Client: My target is a response regulator domain-containing protein from Hyphomicrobiales: MERPRINGASRTEISPDLSSRERECILWVARGKSSWDIGHILGISDNTVNFHIKNAMRKLEVSSRTVAAVKALNSGIIEL

The starting design is an antibody Fv: VH: EVQLVQSGAEVKKPGSSVKVSCKASGYTFTDYNMHWVRQAPGQSLEWIGYIDPKTGKTDYNQKFKNRATLTVDNPTNTAYMELSSLRSEDTAFYYCVNLYLMTYYWGQGTLVTVSS VL: DIQLTQSPSTLSASVGDRVTITCRASESLRGSHSAGLTWFQQKPGKAPKLLMYALDYLGSGVPSRFSGSGSGTEFTLTISSLQPDDFATYYCQQNDGGVWSFGQGTKVEVK

Modelled complex:
């Protein structure tokens, strides 16, 4: 699957820069994977996955991982 | 762009040790595990182990647990694999491998030849 | 550690054939454990290339004729219509929270 592109600043919200680990984890959240799934996919512990998701949620100023994933997609931070 | 550049080929005698280096660039070295995999000519892939550069935590394939040592030098973004008590069956290409942004990046491989 | 066994070890096929390669795990990969199931393609003298990851996701630039499936102890890679570029050796791999296991490989060669 080719990654969707950012269409330009005027069409996307300006968002905090997520780390590469935060983007990886949030992408898999958007794909419907649990933290345990993500840990197996990335080769890290589920606690480490949860840490990155929590940091991404804090940076995106949201209170759930689902909303974090939606906001990241809408902002062009991640692409499916 | 992510690159993994390994040290050059080595010829070793049985019973000796080899230390292969892998210099990484293009990503935050301490955020990702470095894996080591070997492949004897014409044979299957064989996982050796990984190291977490941030913590120094390692995990090894049981086959290599007492002979392999994985280390890092974080200031130089370099990982090392040392294999001791070499035998002729350790003759193989040795690769460092990183899983970054859903892509597996492989070093160019280091041929280690063990001959008597 | 999980042991992966591929079958067949060698497969002779013609362009256009449907090819199925099986990877069998020594113990059931229940639920999230199958999420680490990966397939690589390797040609002589080259590093392995990612083909499928997370069981059934295509790697970047991989044609849609490749698909992955399976559950429990049995997983398959399918090539719906073999192309000349597909003659290679295929490896399954399990990523179990950073612990990797590889199958012994399946060589797909021209009939």
């Amino acid at each position: 699957m080719e990654r969707p592109r950012i269409n330009g600043a005027s069409r996307t919200e300006i968002s905090p820069d997520l780390s590469s680990r935060e983007r990886e984890c949030i992408l898999w959240v958007a794909r419907g994977k649990s933290s345990w799934d993500i840990g197996h996919i990335l080769g890290i512990s589920d606690n480490t996955v949860n840490f990155h998701i929590k940091n991404a949620m804090r940076k995106l100023e949201v209170s759930s991982r689902t909303v974090a994933a939606v906001k990241a997609l809408n902002s062009g931070i991640i692409e499916l | 762009e992510v690159q993994l550049v390994q040290s050059g080929a080595e010829v070793k005698k049985p019973g000796s040790s080899v230390k292969v280096s892998c210099k990484a660039s293009g990503y935050t070295f301490t955020d990702y595990n470095m894996h080591w995999v070997r492949q004897a000519p014409g044979q299957s892939l064989e996982w050796i182990g990984y190291i977490d550069p941030k913590t120094g935590k390692t995990d090894y394939n049981q086959k290599f647990k007492n002979r392999a040592t994985l280390t890092v030098d974080n200031p130089t973004n370099t990982a090392y694999m040392e294999l001791s008590s070499l035998r002729s069956e350790d003759t193989a290409f040795y690769y460092c491998v990183n899983l970054y942004l859903m892509t597996y990046y492989w070093g160019q491989g280091t041929l280690v030849t063990v001959s008597s | 550690d999980i042991q992966l066994t591929q079958s067949p070890s060698t497969l002779s096929a013609s362009v256009g054939d449907r090819v199925t390669i099986t990877c069998r795990a020594s113990e059931s990969l229940r639920g999230s454990h199958s999420a680490g199931l990966t397939w690589f393609q390797q040609k002589p003298g080259k590093a392995p290339k990612l083909l499928m990851y997370a069981l059934d996701y295509l790697g970047s630039g991989v044609p849609s004729r490749f698909s992955g499936s399976g559950s429990g102890t049995e997983f398959t890679l399918t090539i719906s219509s073999l192309q000349p570029d597909d003659f290679a050796t295929y490896y399954c791999q399990q990523n179990d929270g950073g612990v990797w296991s590889f199958g012994q490989g399946t060589k797909v060669e021209v009939k």

How does it sit?

Consultant: It lies across a mostly helical surface. Every structure and binding effect here is a computational prediction, not a measurement. Numbering runs sequentially along each chain; I label antibody residues heavy or light, and the rest are the target's.

Heavy Tyr32, in CDR-H1, rests against Ser20, Arg21 and Glu24 and hydrogen-bonds to that glutamate. Along CDR-H3, heavy Leu99 meets Leu42, heavy Tyr100 meets Ser20, heavy Leu101 meets Glu24, and heavy Met102 covers Trp28 and Ile41. CDR-L1 faces Trp36, Asp37, His40 and Ile41, CDR-L2 leans on Trp28, and light Asp96 hydrogen-bonds to His40.

Client: The first round is heavy Y100D. Does it bind more tightly or more loosely than our starting baseline?

Consultant: Far more loosely, by prediction, so the baseline stays. The CDR-H3 ring lies against Ser20, whereas the aspartate variant has no reliable pose. Losing aromatic surface and putting negative charge near Glu24 may both hurt.

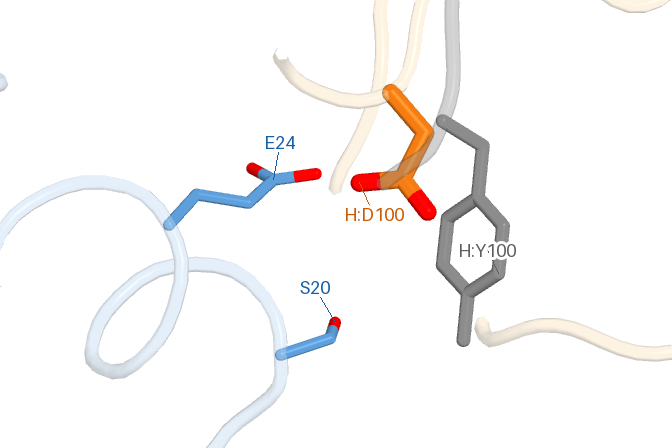
Heavy Y100D is overlaid on the earlier pose, with the old side chain gray, the new one orange, and target Ser20 and Glu24 blue. In every panel, a dashed line is a polar contact in that particular model; a bond that most other predictions lack is treated as absent in the text.

Client: What is predicted for light G97R?

Consultant: Improvement. This CDR-L3 glycine only grazes the target, while arginine lies along Trp36, Gly39, His40, Ile44 and Ser45. Light Gly98 also gains a backbone-to-backbone hydrogen bond with Gly43. The long side chain probably covers surface that glycine leaves unused. This becomes the baseline.

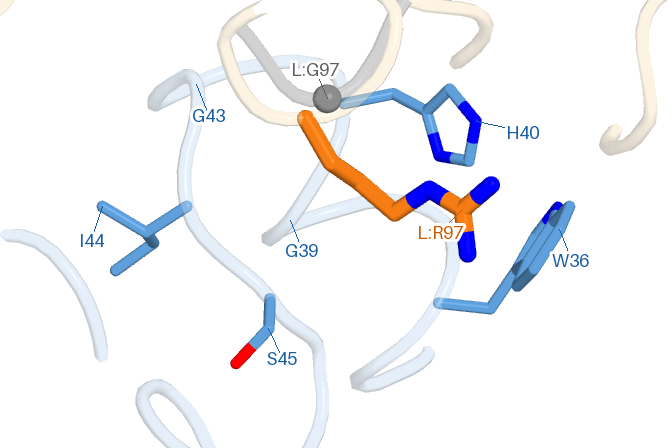
Light G97R is shown with target Trp36, Gly39, His40, Ile44 and Ser45.

Client: What is the expected effect of heavy Y32D?

Consultant: It is expected to diminish binding greatly, and is dropped. The tyrosine's packing and hydrogen bond give way to a complex that cannot be placed with confidence. Aspartate lacks the ring and may repel Glu24.

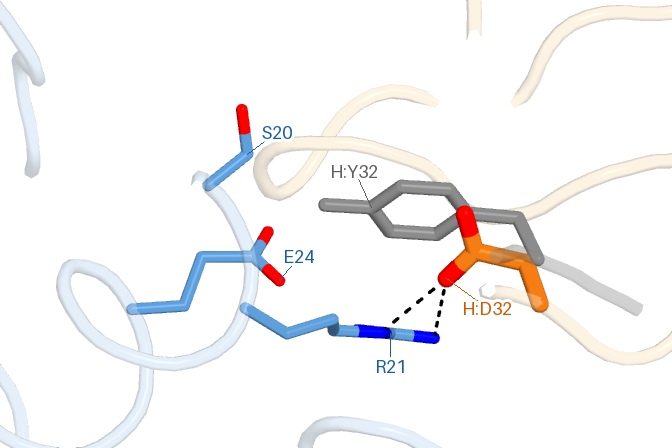
Heavy Y32D is shown with target Ser20, Arg21 and Glu24.

Client: Is heavy L101F with light A35M/L58P tighter or looser?

Consultant: Tighter, as modelled, and all three mutations join the baseline. Heavy Phe101 keeps the backbone hydrogen bond to Glu24 and spreads its ring onto Ser20 and Arg23. In CDR-L1, light Met35 settles against Asp37 and Ile41, where the baseline's alanine makes only glancing contact. Light position 58, in CDR-L2, has no consistent contact either way. This round alone cannot assign the credit.

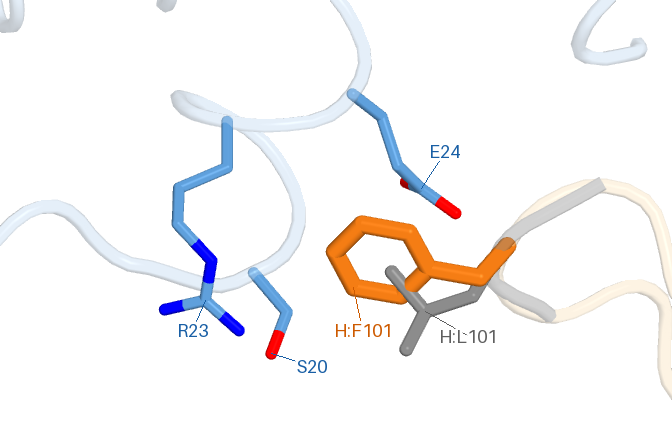
Heavy L101F is shown with target Ser20, Arg23 and Glu24.

Client: Give me a one-word prediction for heavy N33F/L99I with light Q94E.

Consultant: Decline. Heavy Phe33 turns a faint CDR-H1 contact with Ile44 into packing, but heavy Ile99 loses Leu42. Light position 94, in CDR-L3, skims His40 before and after. The lost hydrophobic contact may matter, though no mutation is isolated. None is kept.

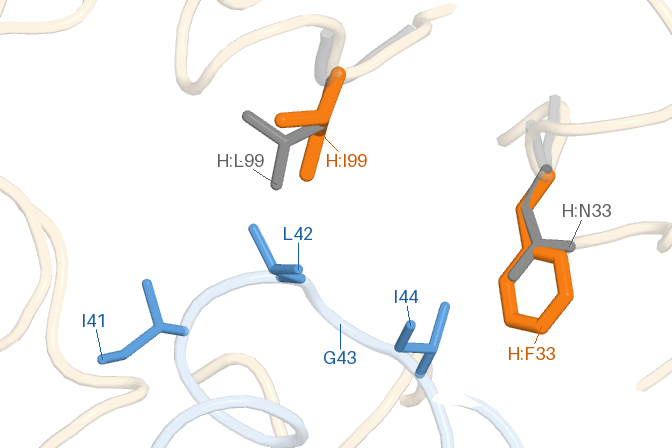
Heavy N33F/L99I is shown with target Ile41, Leu42, Gly43 and Ile44.

Client: What should I expect from heavy Y32M?

Consultant: Much weaker predicted binding, so tyrosine stays. Methionine still reaches Arg21 but loses both packing and hydrogen bonding with Glu24, and heavy Asp31 loses its backbone bond to Arg21. A flexible hydrophobic chain apparently cannot replace a hydroxyl-bearing ring here.

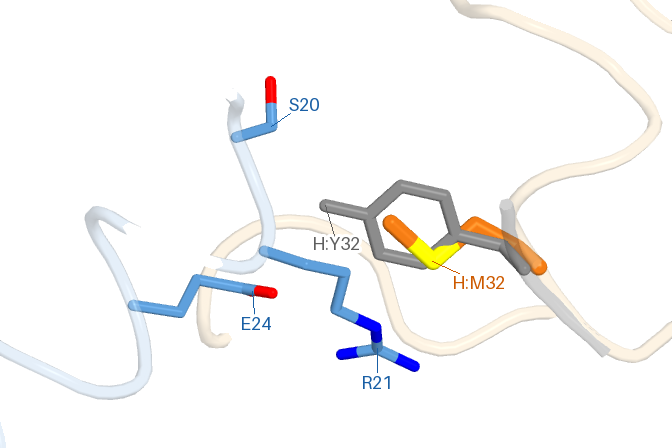
Heavy Y32M is shown with target Ser20, Arg21 and Glu24.

Client: Does light D96Y tighten or loosen binding?

Consultant: It is predicted to loosen it, and is set aside. This CDR-L3 position trades its hydrogen bond to His40 for packing. Light Arg97 gains a salt bridge to Asp46, but heavy Met102 loses Ile41. His40 seems better served here by a small acidic partner.

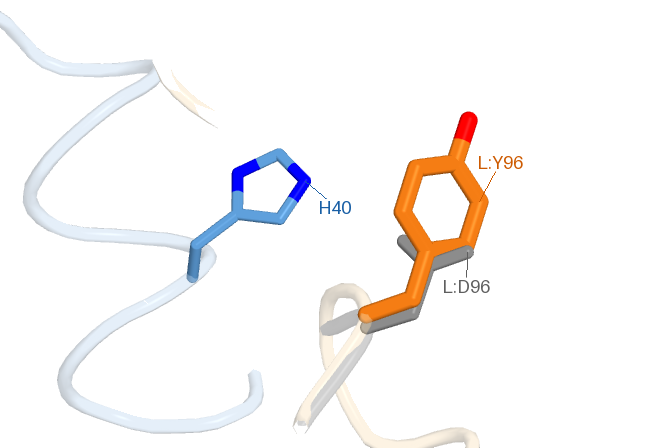
Light D96Y is shown with target His40.

Client: What is the computed effect of reverting with light M35A?

Consultant: None. Alanine also reaches Asp37 and Ile41 in this model, while nearby contacts reshuffle. Methionine stays, but probably contributes little to the earlier three-mutation gain.

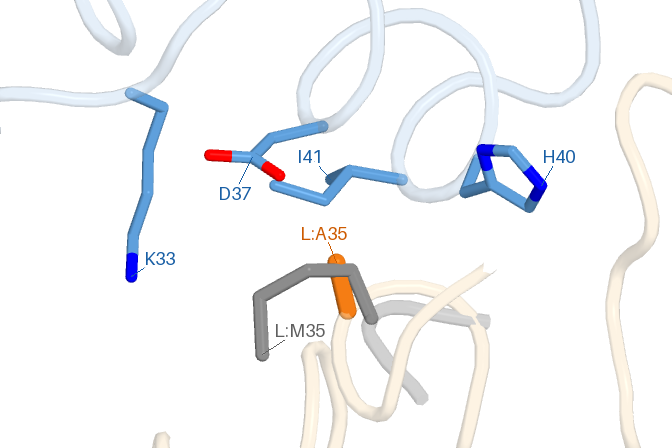
Light M35A is shown with target Lys33, Asp37, His40 and Ile41.

Client: What is heavy Y32W expected to do?

Consultant: It is expected to weaken binding sharply, and is rejected. No dependable pose emerges to compare with the tyrosine's hold on Arg21 and Glu24. Aromaticity alone seems insufficient; the ring's size and its hydroxyl probably matter.

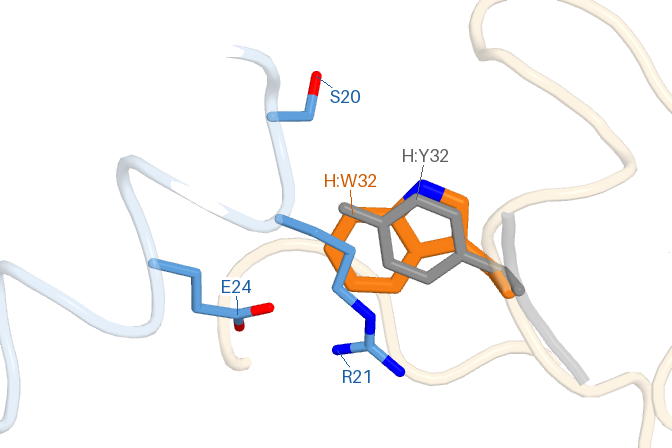
Heavy Y32W is shown with target Ser20, Arg21 and Glu24.

Client: Is light G36T tighter or looser than the baseline?

Consultant: Far looser in the prediction, so glycine remains. Threonine presses on His40, which this CDR-L1 glycine only brushes. Meanwhile light Ser32 loses its bond to the Asp37 backbone, and light Arg97 loses Gly39. A branched side chain may crowd the site or bend the loop.

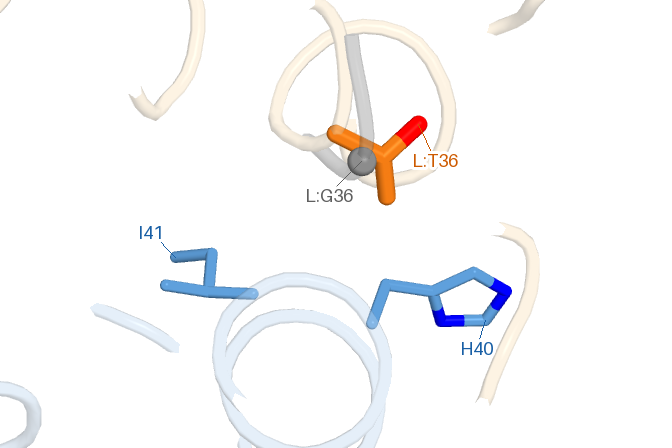
Light G36T is shown with target His40 and Ile41.

Client: What is the forecast for light H33S?

Consultant: Improvement. In the baseline, this CDR-L1 histidine rests only on His40. Serine meets both Trp36 and His40, hydrogen-bonds to Asp37 and makes a backbone bond to His40. Light Arg97 also gains a bond to His40, although light Ser32 gives up its bonds to Asp37. Removing the ring may let the loop settle differently. This is the new baseline.

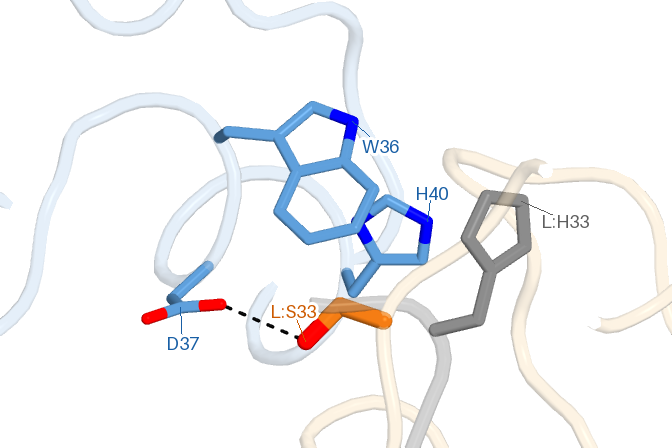
Light H33S is shown with target Trp36, Asp37 and His40.

Client: What effect is expected from the reversion light R97G?

Consultant: A large loss of predicted binding, so arginine stays. Its packing on Gly39, His40 and Ile44 and its hydrogen bond to His40 dwindle to faint touches, and light Ser33 loses its hydrogen bonds too. That suggests arginine supports the neighbouring loop as well as gripping the target.

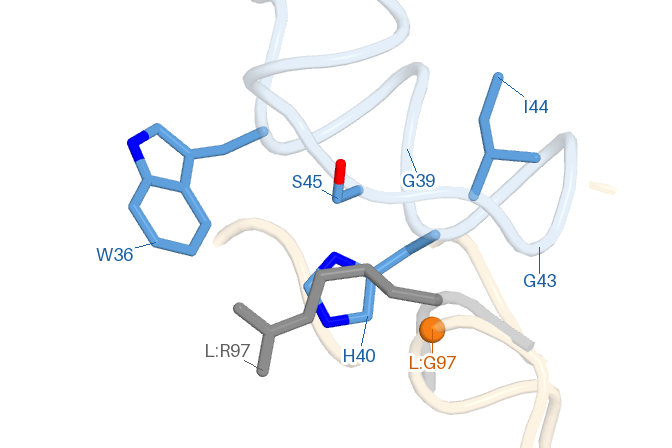
Light R97G is shown with target Gly39, His40, Gly43 and Ile44.

Client: On this baseline, is light M35A tighter or looser?

Consultant: Neither; it is predicted to bind about as well. Both side chains lie against Asp37 and Ile41, so the extra length again looks dispensable. The baseline keeps methionine.

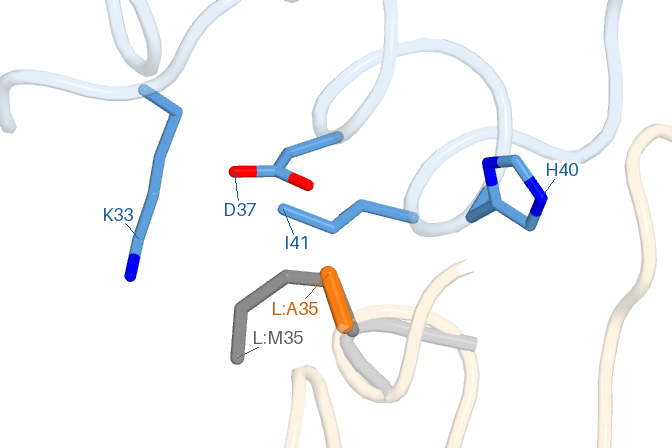
Light M35A is shown with target Lys33, Asp37, His40 and Ile41.

Client: Sum up the prediction for light S33N.

Consultant: Decline. Asparagine still touches and hydrogen-bonds to His40 but loses serine's contacts with Trp36 and Asp37, which pass to light Ser32. Light Arg97 loses its bond to His40. The amide may fit this spot less well, and serine is retained.

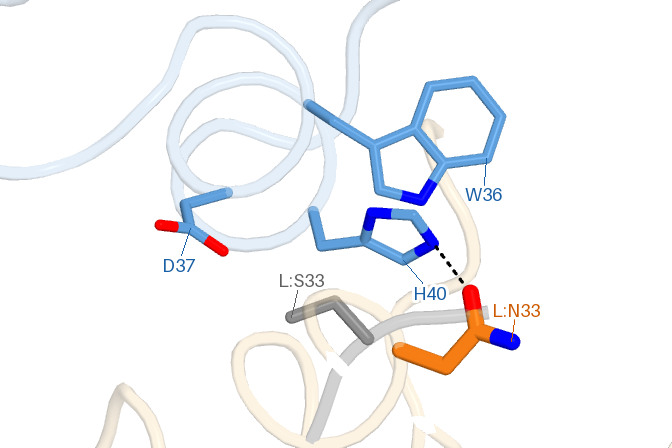
Light S33N is shown with target Trp36, Asp37 and His40.

Client: And the expected effect of light S33I?

Consultant: Essentially none is expected, and the baseline stands. Isoleucine makes none of serine's hydrogen bonds and hardly reaches His40, while light Arg30 and light Ser32 pick up Trp36. Those gains may compensate, but the contacts don't clearly explain why isoleucine fares better than asparagine.

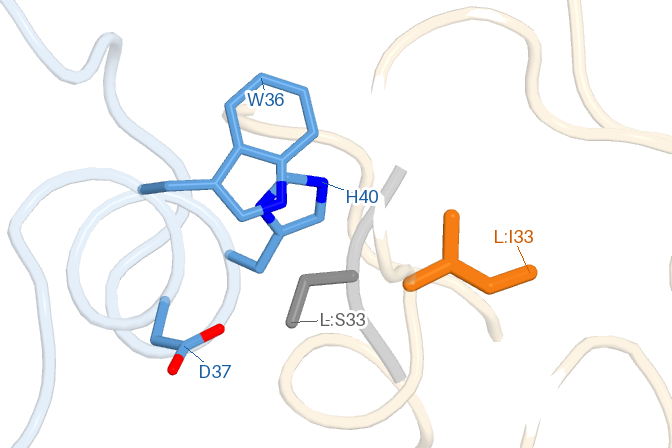
Light S33I is shown with target Trp36, Asp37 and His40.

Client: Does light R97Y bind more tightly or more loosely?

Consultant: Much more loosely, as computed, so it is discarded. Tyrosine still covers Gly39, His40 and Ile44 and adds Ser45, yet the hydrogen bond to His40 disappears, as do those of light Ser33. Coverage seems insufficient without arginine's flexible chain and charged, hydrogen-bonding tip.

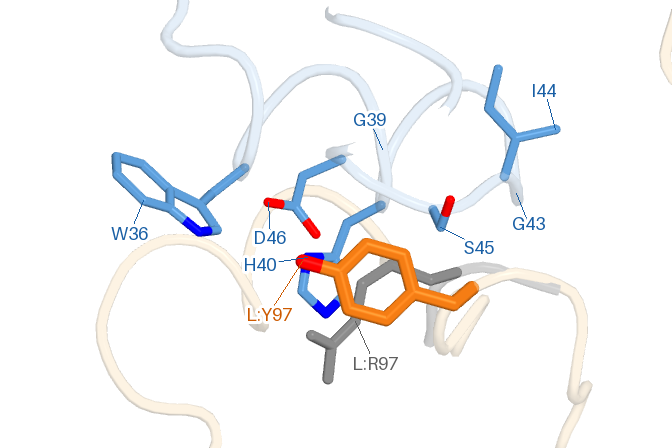
Light R97Y is shown with target Gly39, His40, Ile44 and Ser45.

Client: Which design comes out best overall?

Consultant: The one carrying heavy L101F and light H33S/A35M/L58P/G97R. It is predicted to bind far better than the start, with a confidently modelled interface: VH: EVQLVQSGAEVKKPGSSVKVSCKASGYTFTDYNMHWVRQAPGQSLEWIGYIDPKTGKTDYNQKFKNRATLTVDNPTNTAYMELSSLRSEDTAFYYCVNLYFMTYYWGQGTLVTVSS VL: DIQLTQSPSTLSASVGDRVTITCRASESLRGSSSMGLTWFQQKPGKAPKLLMYALDYPGSGVPSRFSGSGSGTEFTLTISSLQPDDFATYYCQQNDRGVWSFGQGTKVEVK

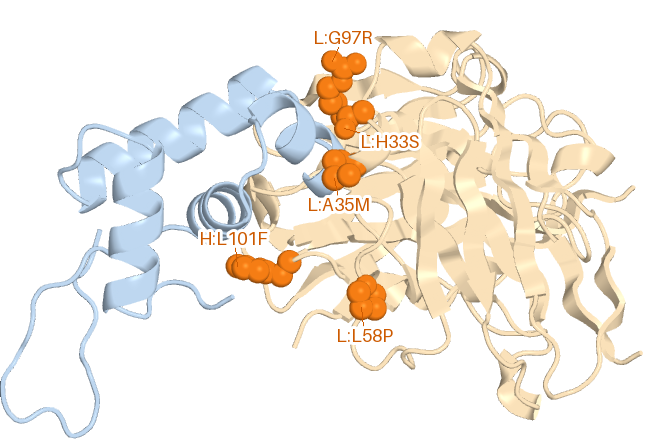
The whole final complex is shown with the target pale blue, the binder pale orange, and side chains that differ from the start as orange spheres.

Client: So what does this target want from a binder?

Consultant: The predictions favor holding two patches. Around Ser20 to Glu24, they favor tyrosine at heavy 32, for its ring and its bond to Glu24, and keeping heavy Tyr100. Phenylalanine at heavy 101 looks useful, though it is never separated from light L58P.

Around Trp36 to Ile44, they favor arginine at light 97 and aspartate at light 96, both hydrogen-bonding to His40, with glycine at light 36. Serine or isoleucine serves at light 33, and alanine or methionine at light 35. Between the patches, heavy Leu99 on Leu42 and the contacts around Trp28 supply hydrophobic packing whose individual worth is untested.

They argue against aspartate in place of either of those heavy-chain tyrosines, methionine or tryptophan at heavy 32, histidine or asparagine at light 33, and added bulk at light 36. In CDR-L3, avoid trading a hydrogen bond to His40 for aromatic packing.